Biochemist: Which surface of the target does this binder cover? The target is an SCP2 sterol-binding domain-containing protein from Chloroflexota, and its partner is a 78-residue minibinder.

Target: MSSDIDAKIRKLMANMPEAFNPDKAAGVDATIVYNLTGEGGSVWTSRIADGQCTVEEGETVENPTLKITMDAQDYVDMMAGRLDGMQAFMTGKIKVEGDIMLASRLMTFFS

Starting binder: DETPEEIMERYLELAKKYVKKYKEVYGDDGIEDVMIMPFLYIDENGEERPVVVVLIDDEQYLFEDDKDYDKNLEELLN

Predicted starting complex, target first:
């Protein structure tokens, strides 16, 4: 059964390409998996290349450049400003596998 | 034993200390943006490690080991 969390995540992912700032990601060629866990969670694969950002549901690549794991509700709360990003990082709510240097820049690519 | 949160706080303090030294070397007019970003990194063995990345303009500095402050400081001063 679709949850309120699931609906919000789908909206956030649908908006990701529109929020993308190509000037901030010059020269980037990467695949990012968003592993959103728990109630209402889902997995998404994004590609950033040639000044474009695309997002599709599922883990569609075997060796992503970066995999970000976060509880689905926490992700929604963070994107809505209800969960402070620094606090989420410090309490282990955001887990990163792969290119940590890309991860540190990732938020700067979106408005 | 230290918790992951306590380790993270230590790396954050080292990162802030490094930023102060960086500003001391390059002066105020050489720096436009500073971000200090903590992460919980998962290595290839599945082990979780606290990490802090400092982003100064377009340059990135990693803090994942107690020795990283001295390492980054040596690179800054040399």
């Amino acid at each position: 059964m679709s949850s309120d969390i699931d609906a919000k995540i789908r909206k956030l992912m649908a908006n990701m390409p529109e929020a993308f700032n190509p000037d901030k990601a010059a020269g980037v060629d990467a695949t990012i998996v968003y592993n959103l866990t728990g109630e209402g969670g889902s997995v998404w694969t994004s590609r950033i290349a040639d000044g474009q950002c695309t997002v599709e549901e599922g883990e569609t690549v075997e060796n992503p450049t970066l995999k970000i794991t976060m509880d689905a509700q926490d992700y929604v709360d963070m994107m809505a400003g209800r969960l402070d990003g620094m606090q989420a990082f410090m309490t282990g709510k955001i887990k990163v596998e792969g290119d940590i240097m890309l991860a540190s820049r990732l938020m700067t690519f979106f408005s | 034993d230290e918790t992951p949160e306590e380790i993270m706080e230590r790396y954050l303090e080292l990162a802030k200390k490094y930023v102060k030294k960086y500003k001391e070397v390059y002066g105020d007019d050489g720096i436009e943006d500073v971000m200090i970003m903590p992460f919980l990194y998962i290595d290839e063995n599945g082990e979780e490690r606290p990490v802090v990345v400092v982003l100064i303009d377009d340059e990135q500095y990693l803090f994942e080991d107690d020795k990283d402050y001295d390492k980054n400081l040596e690179e800054l001063l040399n």

Structural biologist: It covers an exposed strand and the helices beside it. The binder's first strand pairs with the backbone of target V96, between target M86, F89 and M90 on one side and I100 and S104 on the other. All structures and binding effects here are computed, not measured.

Biochemist: If the starting binder acquires G30D/I31D/I42T/V53I, which way does binding move?

Structural biologist: Downward, the prediction says. Binder I42 lies against target K95 and E97, and threonine offers less hydrocarbon there. Positions 30 and 31 have no stable target contact, though adjacent aspartates might disturb their loop. The variant has no reliable pose, so both ideas are inferences. The start remains the working design.

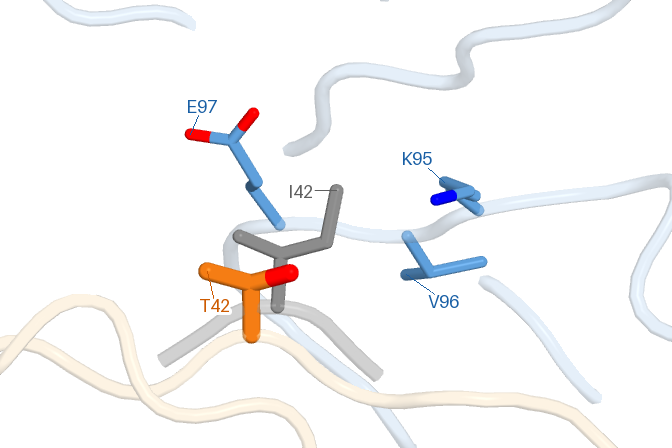
I42T beside target K95, V96 and E97, with the old side chain gray, the new one orange and target residues blue. Dashes in these pictures mark polar contacts in a single prediction; the discussion ignores those that don't recur across predictions.

Biochemist: With E9W/M35E/I42Y, is binding tightened or loosened?

Structural biologist: Loosened, as modelled. Binder E9 rests on target M90, while M35 only grazes target T108. Large rings at 9 and 42 could crowd the interface, but the new contacts are too uncertain to tell.

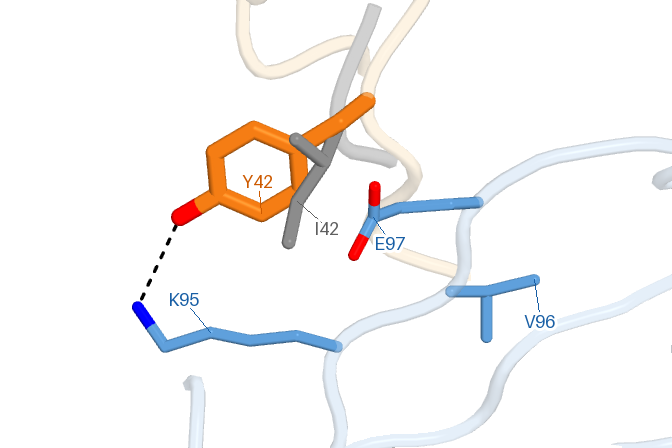
I42Y beside target K95, V96 and E97.

Biochemist: How would you categorise E5I/I42S/V51S?

Structural biologist: As reducing predicted affinity. Binder E5 scarcely reaches target M90, but I42 and V51 cover target K95 and I100, respectively. Small polar serines plausibly give up that packing, although the variant cannot be placed reliably.

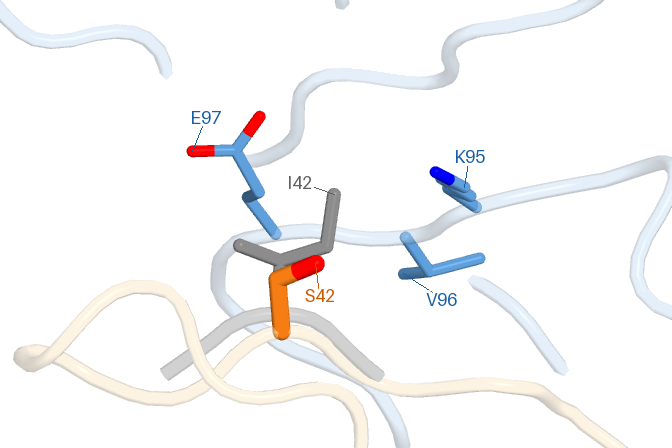
I42S beside target K95, V96 and E97.

Biochemist: Suppose a round brings M37Y/P38M/Y41L/I42P. Where does binding go?

Structural biologist: Sharply downward in the prediction, with no dependable pose. Binder P38 normally nestles against target M86, F89 and M90, where methionine may not fit. I42 makes a backbone hydrogen bond with target V96, and proline, lacking an amide hydrogen, could disrupt that strand pairing.

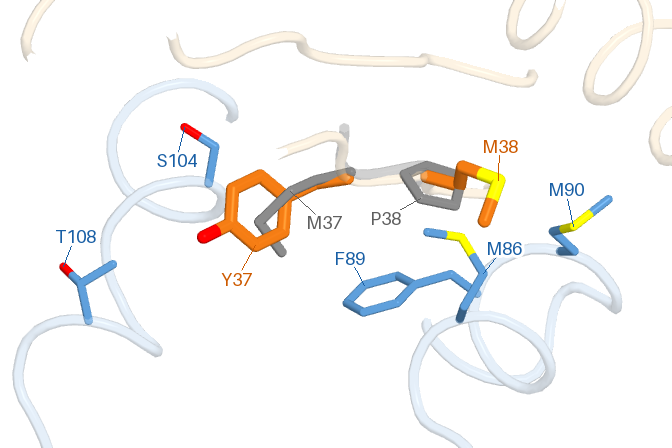
P38M/M37Y laid onto the earlier pose, near target M86, F89, M90, S104 and T108.

Biochemist: Does I42W/Q60M tighten or loosen binding?

Structural biologist: It is predicted to loosen it. Binder Q60 hydrogen-bonds to target S104 and the backbone of M101, which methionine's side chain cannot reproduce. Tryptophan at 42 may also be responsible, and no trustworthy pose separates the two.

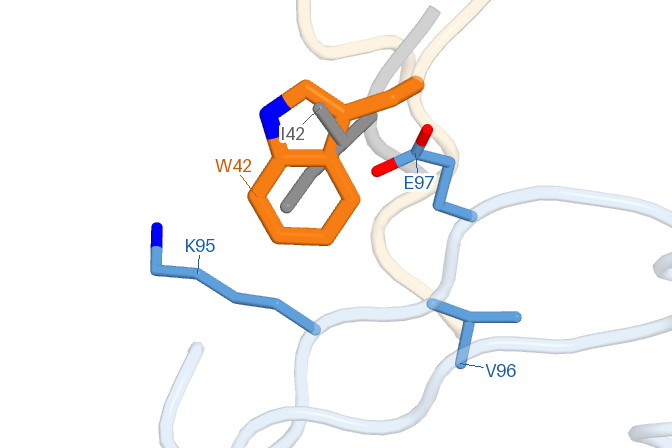
I42W beside target K95, V96 and E97.

Biochemist: Is M35R/M37F affinity-enhancing, reducing or neutral?

Structural biologist: Enhancing, by prediction, so both substitutions enter the working design. Binder M37 lay against target S104, whereas F37 also reaches F89 and M107. R35 settles onto target T108, which methionine only brushed, and binder L40 gains a backbone hydrogen bond with target I94. The ring plausibly fills a hydrophobic gap, but neither substitution is tested alone.

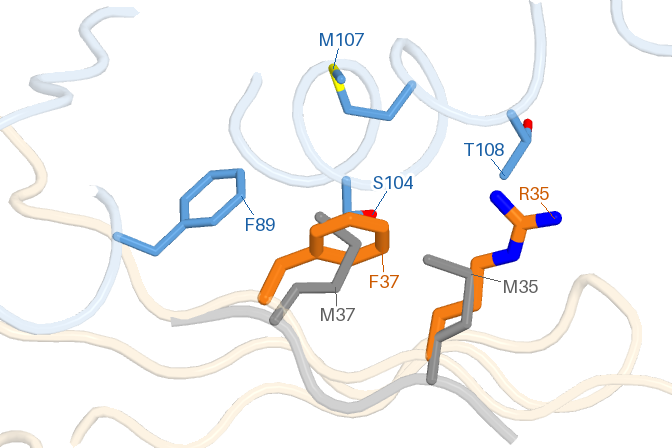
M37F/M35R with target F89, S104, M107 and T108.

Biochemist: If that design acquires R35L/P38F/V51W/V53N, which way does binding move?

Structural biologist: Far downward, as computed, and its placement becomes uncertain. Bulky rings replace compact P38, by target F89, and V51, by target I100. Asparagine also puts a polar group where V53 met target I100 and S104. Crowding and poorer hydrophobic packing are both plausible.

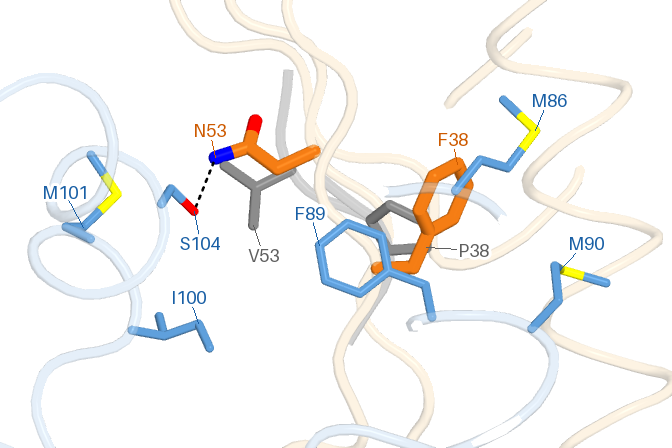
P38F/V53N with target M86, F89, M90, I100, M101 and S104.

Biochemist: With I42V/E48Y, is binding tighter or looser?

Structural biologist: Much looser, in the prediction. Binder I42 and E48 both lean on target K95, and E48 forms a salt bridge with it. Tyrosine removes the charge while valine trims the packing. No reliable pose emerges, but weakening both contacts with that lysine could explain it.

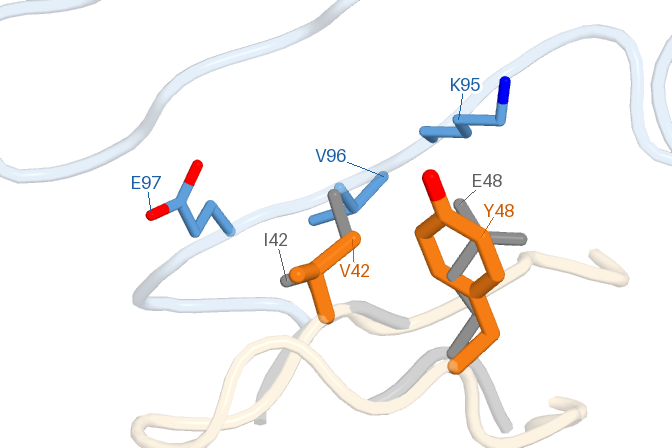
I42V/E48Y beside target K95, V96 and E97.

Biochemist: Which category does F39I/I42R fall into?

Structural biologist: Strongly affinity-reducing, as modelled. Binder F39 sits among target F89, V96, I100, A103 and S104, a mostly hydrophobic pocket that isoleucine probably underfills. Arginine at 42 would also bring positive charge near target K95. The variant's own contacts are unresolved.

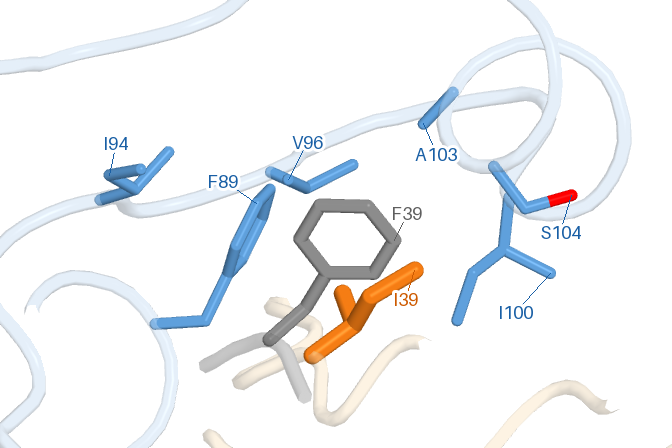
F39I among target F89, I94, V96, I100, A103 and S104.

Biochemist: Where would E5D/L55M/Y61F take binding?

Structural biologist: Upward, by prediction, and all three are carried forward. Binder E5 rested on target T91, whereas D5 forms a salt bridge with target K93. M55 meets target T108 more fully than leucine did, and F61 just skims target M101.

The binder's first helix also leaves target M90, with M8 moving onto target F89, while P38 gains target G85 and F39 gains target I94. The shorter acid may favor this seating, though the round does not isolate it.

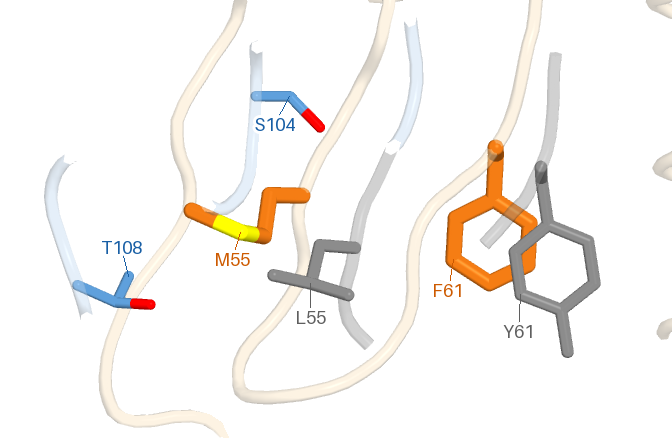
L55M/Y61F with target S104 and T108.

Biochemist: Does D5Q/L40M/V53L tighten or loosen things?

Structural biologist: It loosens predicted binding greatly. Neutral Q5 loses the salt bridge to target K93. M40 keeps the backbone bond to target V96 but loses the one to I94, along with packing on F89. L53 only grazes target I100, M101 and S104, where valine sat snugly. Binder M8 returns to target M90, suggesting that the new seating is partly undone.

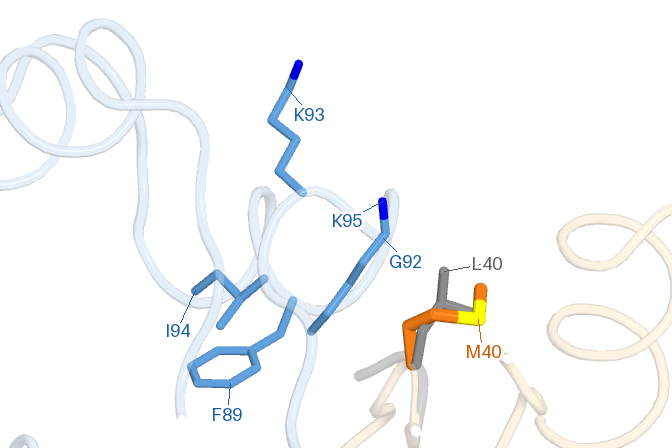
L40M with target F89, G92, K93, I94 and K95.

Biochemist: How would you classify F39H/L40F?

Structural biologist: As a large loss of predicted affinity, without a credible pose. Histidine is smaller and more polar than F39, probably a poor match for target I94, V96 and I100. Phenylalanine may be too bulky where L40 fits against target F89, K93 and K95.

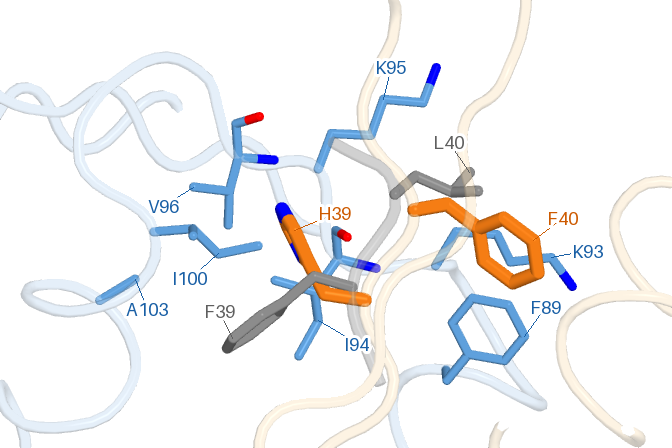
L40F/F39H laid onto the earlier pose, near target F89, K93, I94, K95, V96 and I100.

Biochemist: If the working design takes on P4K/V19I/Y41L/V53I, where does binding move?

Structural biologist: Upward, as computed, and all four are kept. Binder positions 4 and 19 have no stable target contact before or after. L41 still covers target I100, and I53 meets target I100, M101 and S104 as valine did, so the contacts do not explain the gain. Y41L and V53I each appeared in an earlier losing round, which shows why a group's result cannot be assigned to every member.

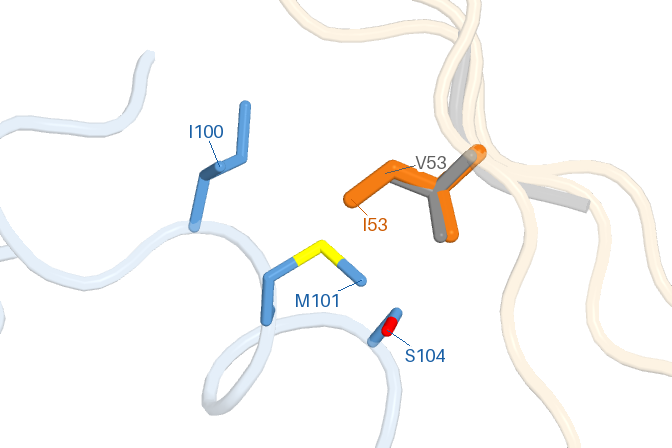
V53I against target I100, M101 and S104.

Biochemist: With D5E/I53V/Q60E, is binding tightened or loosened?

Structural biologist: Greatly loosened, in the prediction. Binder E60 gains a salt bridge with target R105 but loses glutamine's hydrogen bonds to M101 and S104. E5 gives up the bridge to target K93, V53 loses target I100, and the first helix returns to target M90. The new charge pair apparently cannot offset those changes.

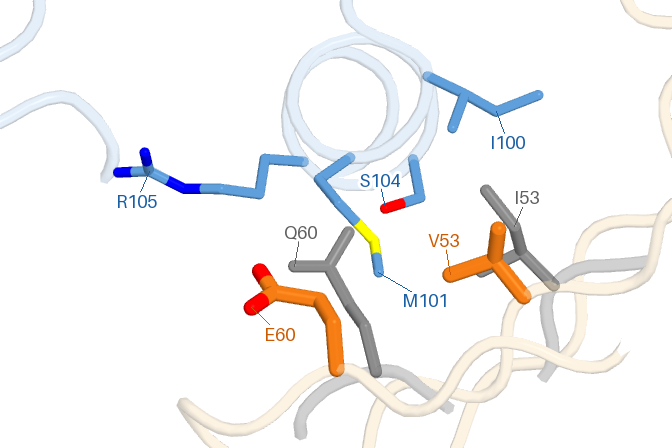
Q60E/I53V with target I100, M101, S104 and R105.

Biochemist: Is M8L/P38M/E48W/V51L enhancing, reducing or neutral?

Structural biologist: Strongly reducing for predicted affinity. Tryptophan cannot keep E48's salt bridge to target K95. The others reshape side chains that met target F89, for M8 and P38, and target I100, for V51. With no dependable pose, the blame cannot be divided.

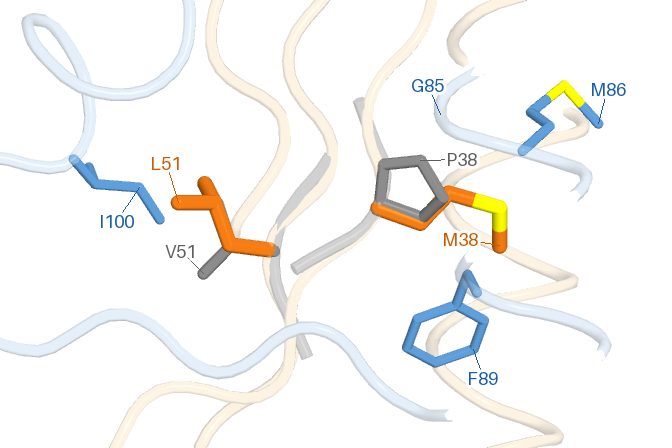
P38M/V51L laid onto the earlier pose, near target G85, M86, F89 and I100.

Biochemist: Which way would R35M/F39L/L41K/M55R move binding?

Structural biologist: Steeply downward, as modelled. Binder F39 reached target I94, V96, I100, A103 and S104, while L39 meets only F89. K41 keeps contact with target I100 but brings charge to a hydrophobic spot. R55 only brushes target S104 and T108, and M35 loses arginine's faint touch on target M107. The vacated pocket is a likely contributor.

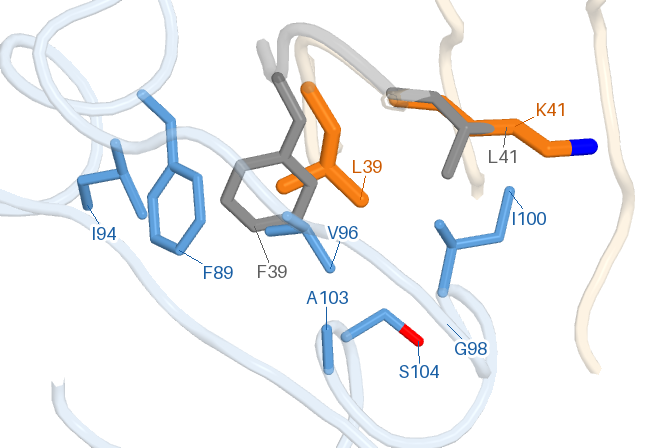
F39L/L41K with target F89, I94, V96, I100, A103 and S104.

Biochemist: Does L12F/L40P/I42R tighten or loosen binding?

Structural biologist: It is expected to loosen it greatly. Binder L40 hydrogen-bonds to the backbones of target I94 and V96, a pairing proline cannot fully maintain. R42 may repel target K95, and F12 may crowd target M86, where leucine rested. No reliable structure confirms these readings.

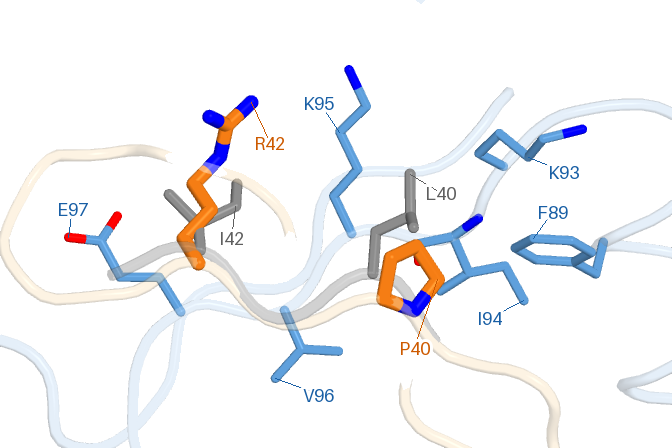
L40P/I42R laid onto the earlier pose, near target F89, K93, I94, K95, V96 and E97.

Biochemist: Which design comes out best overall?

Structural biologist: The one carrying P4K/E5D/V19I/M35R/M37F/Y41L/V53I/L55M/Y61F. It is predicted to bind far better than the start, with a confidently modelled interface.

Final binder: DETKDEIMERYLELAKKYIKKYKEVYGDDGIEDVRIFPFLLIDENGEERPVVIVMIDDEQFLFEDDKDYDKNLEELLN

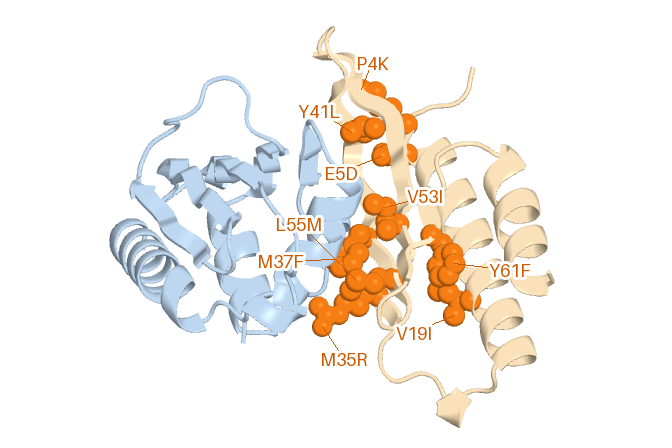
The final complex, with the target pale blue, the binder pale orange and side chains that differ from the start as orange spheres.

Biochemist: So what does this target want from a binder?

Structural biologist: The predictions favor a strand that pairs with target I94 and V96 through binder L40 and I42, with compact P38 against target G85, M86 and F89, and the F39 ring in the hydrophobic pocket. Around it they favor moderate nonpolar side chains: binder L41, V51 and I53 over target I100, M8 on target F89, and L12 and I36 on target M86. Binder F37 and M55 lie against target S104.

The favored polar contacts are binder D5 with target K93, binder E48 with target K95, and neutral binder Q60 hydrogen-bonding to target M101 and S104.

They disfavor proline at binder 40 or 42, smaller or polar residues at 39, bulk at 38 or 51, and loss of those polar contacts. Every round that replaces I42 fares worse. Since the substitutions always come in groups, each preference for a single position remains an inference.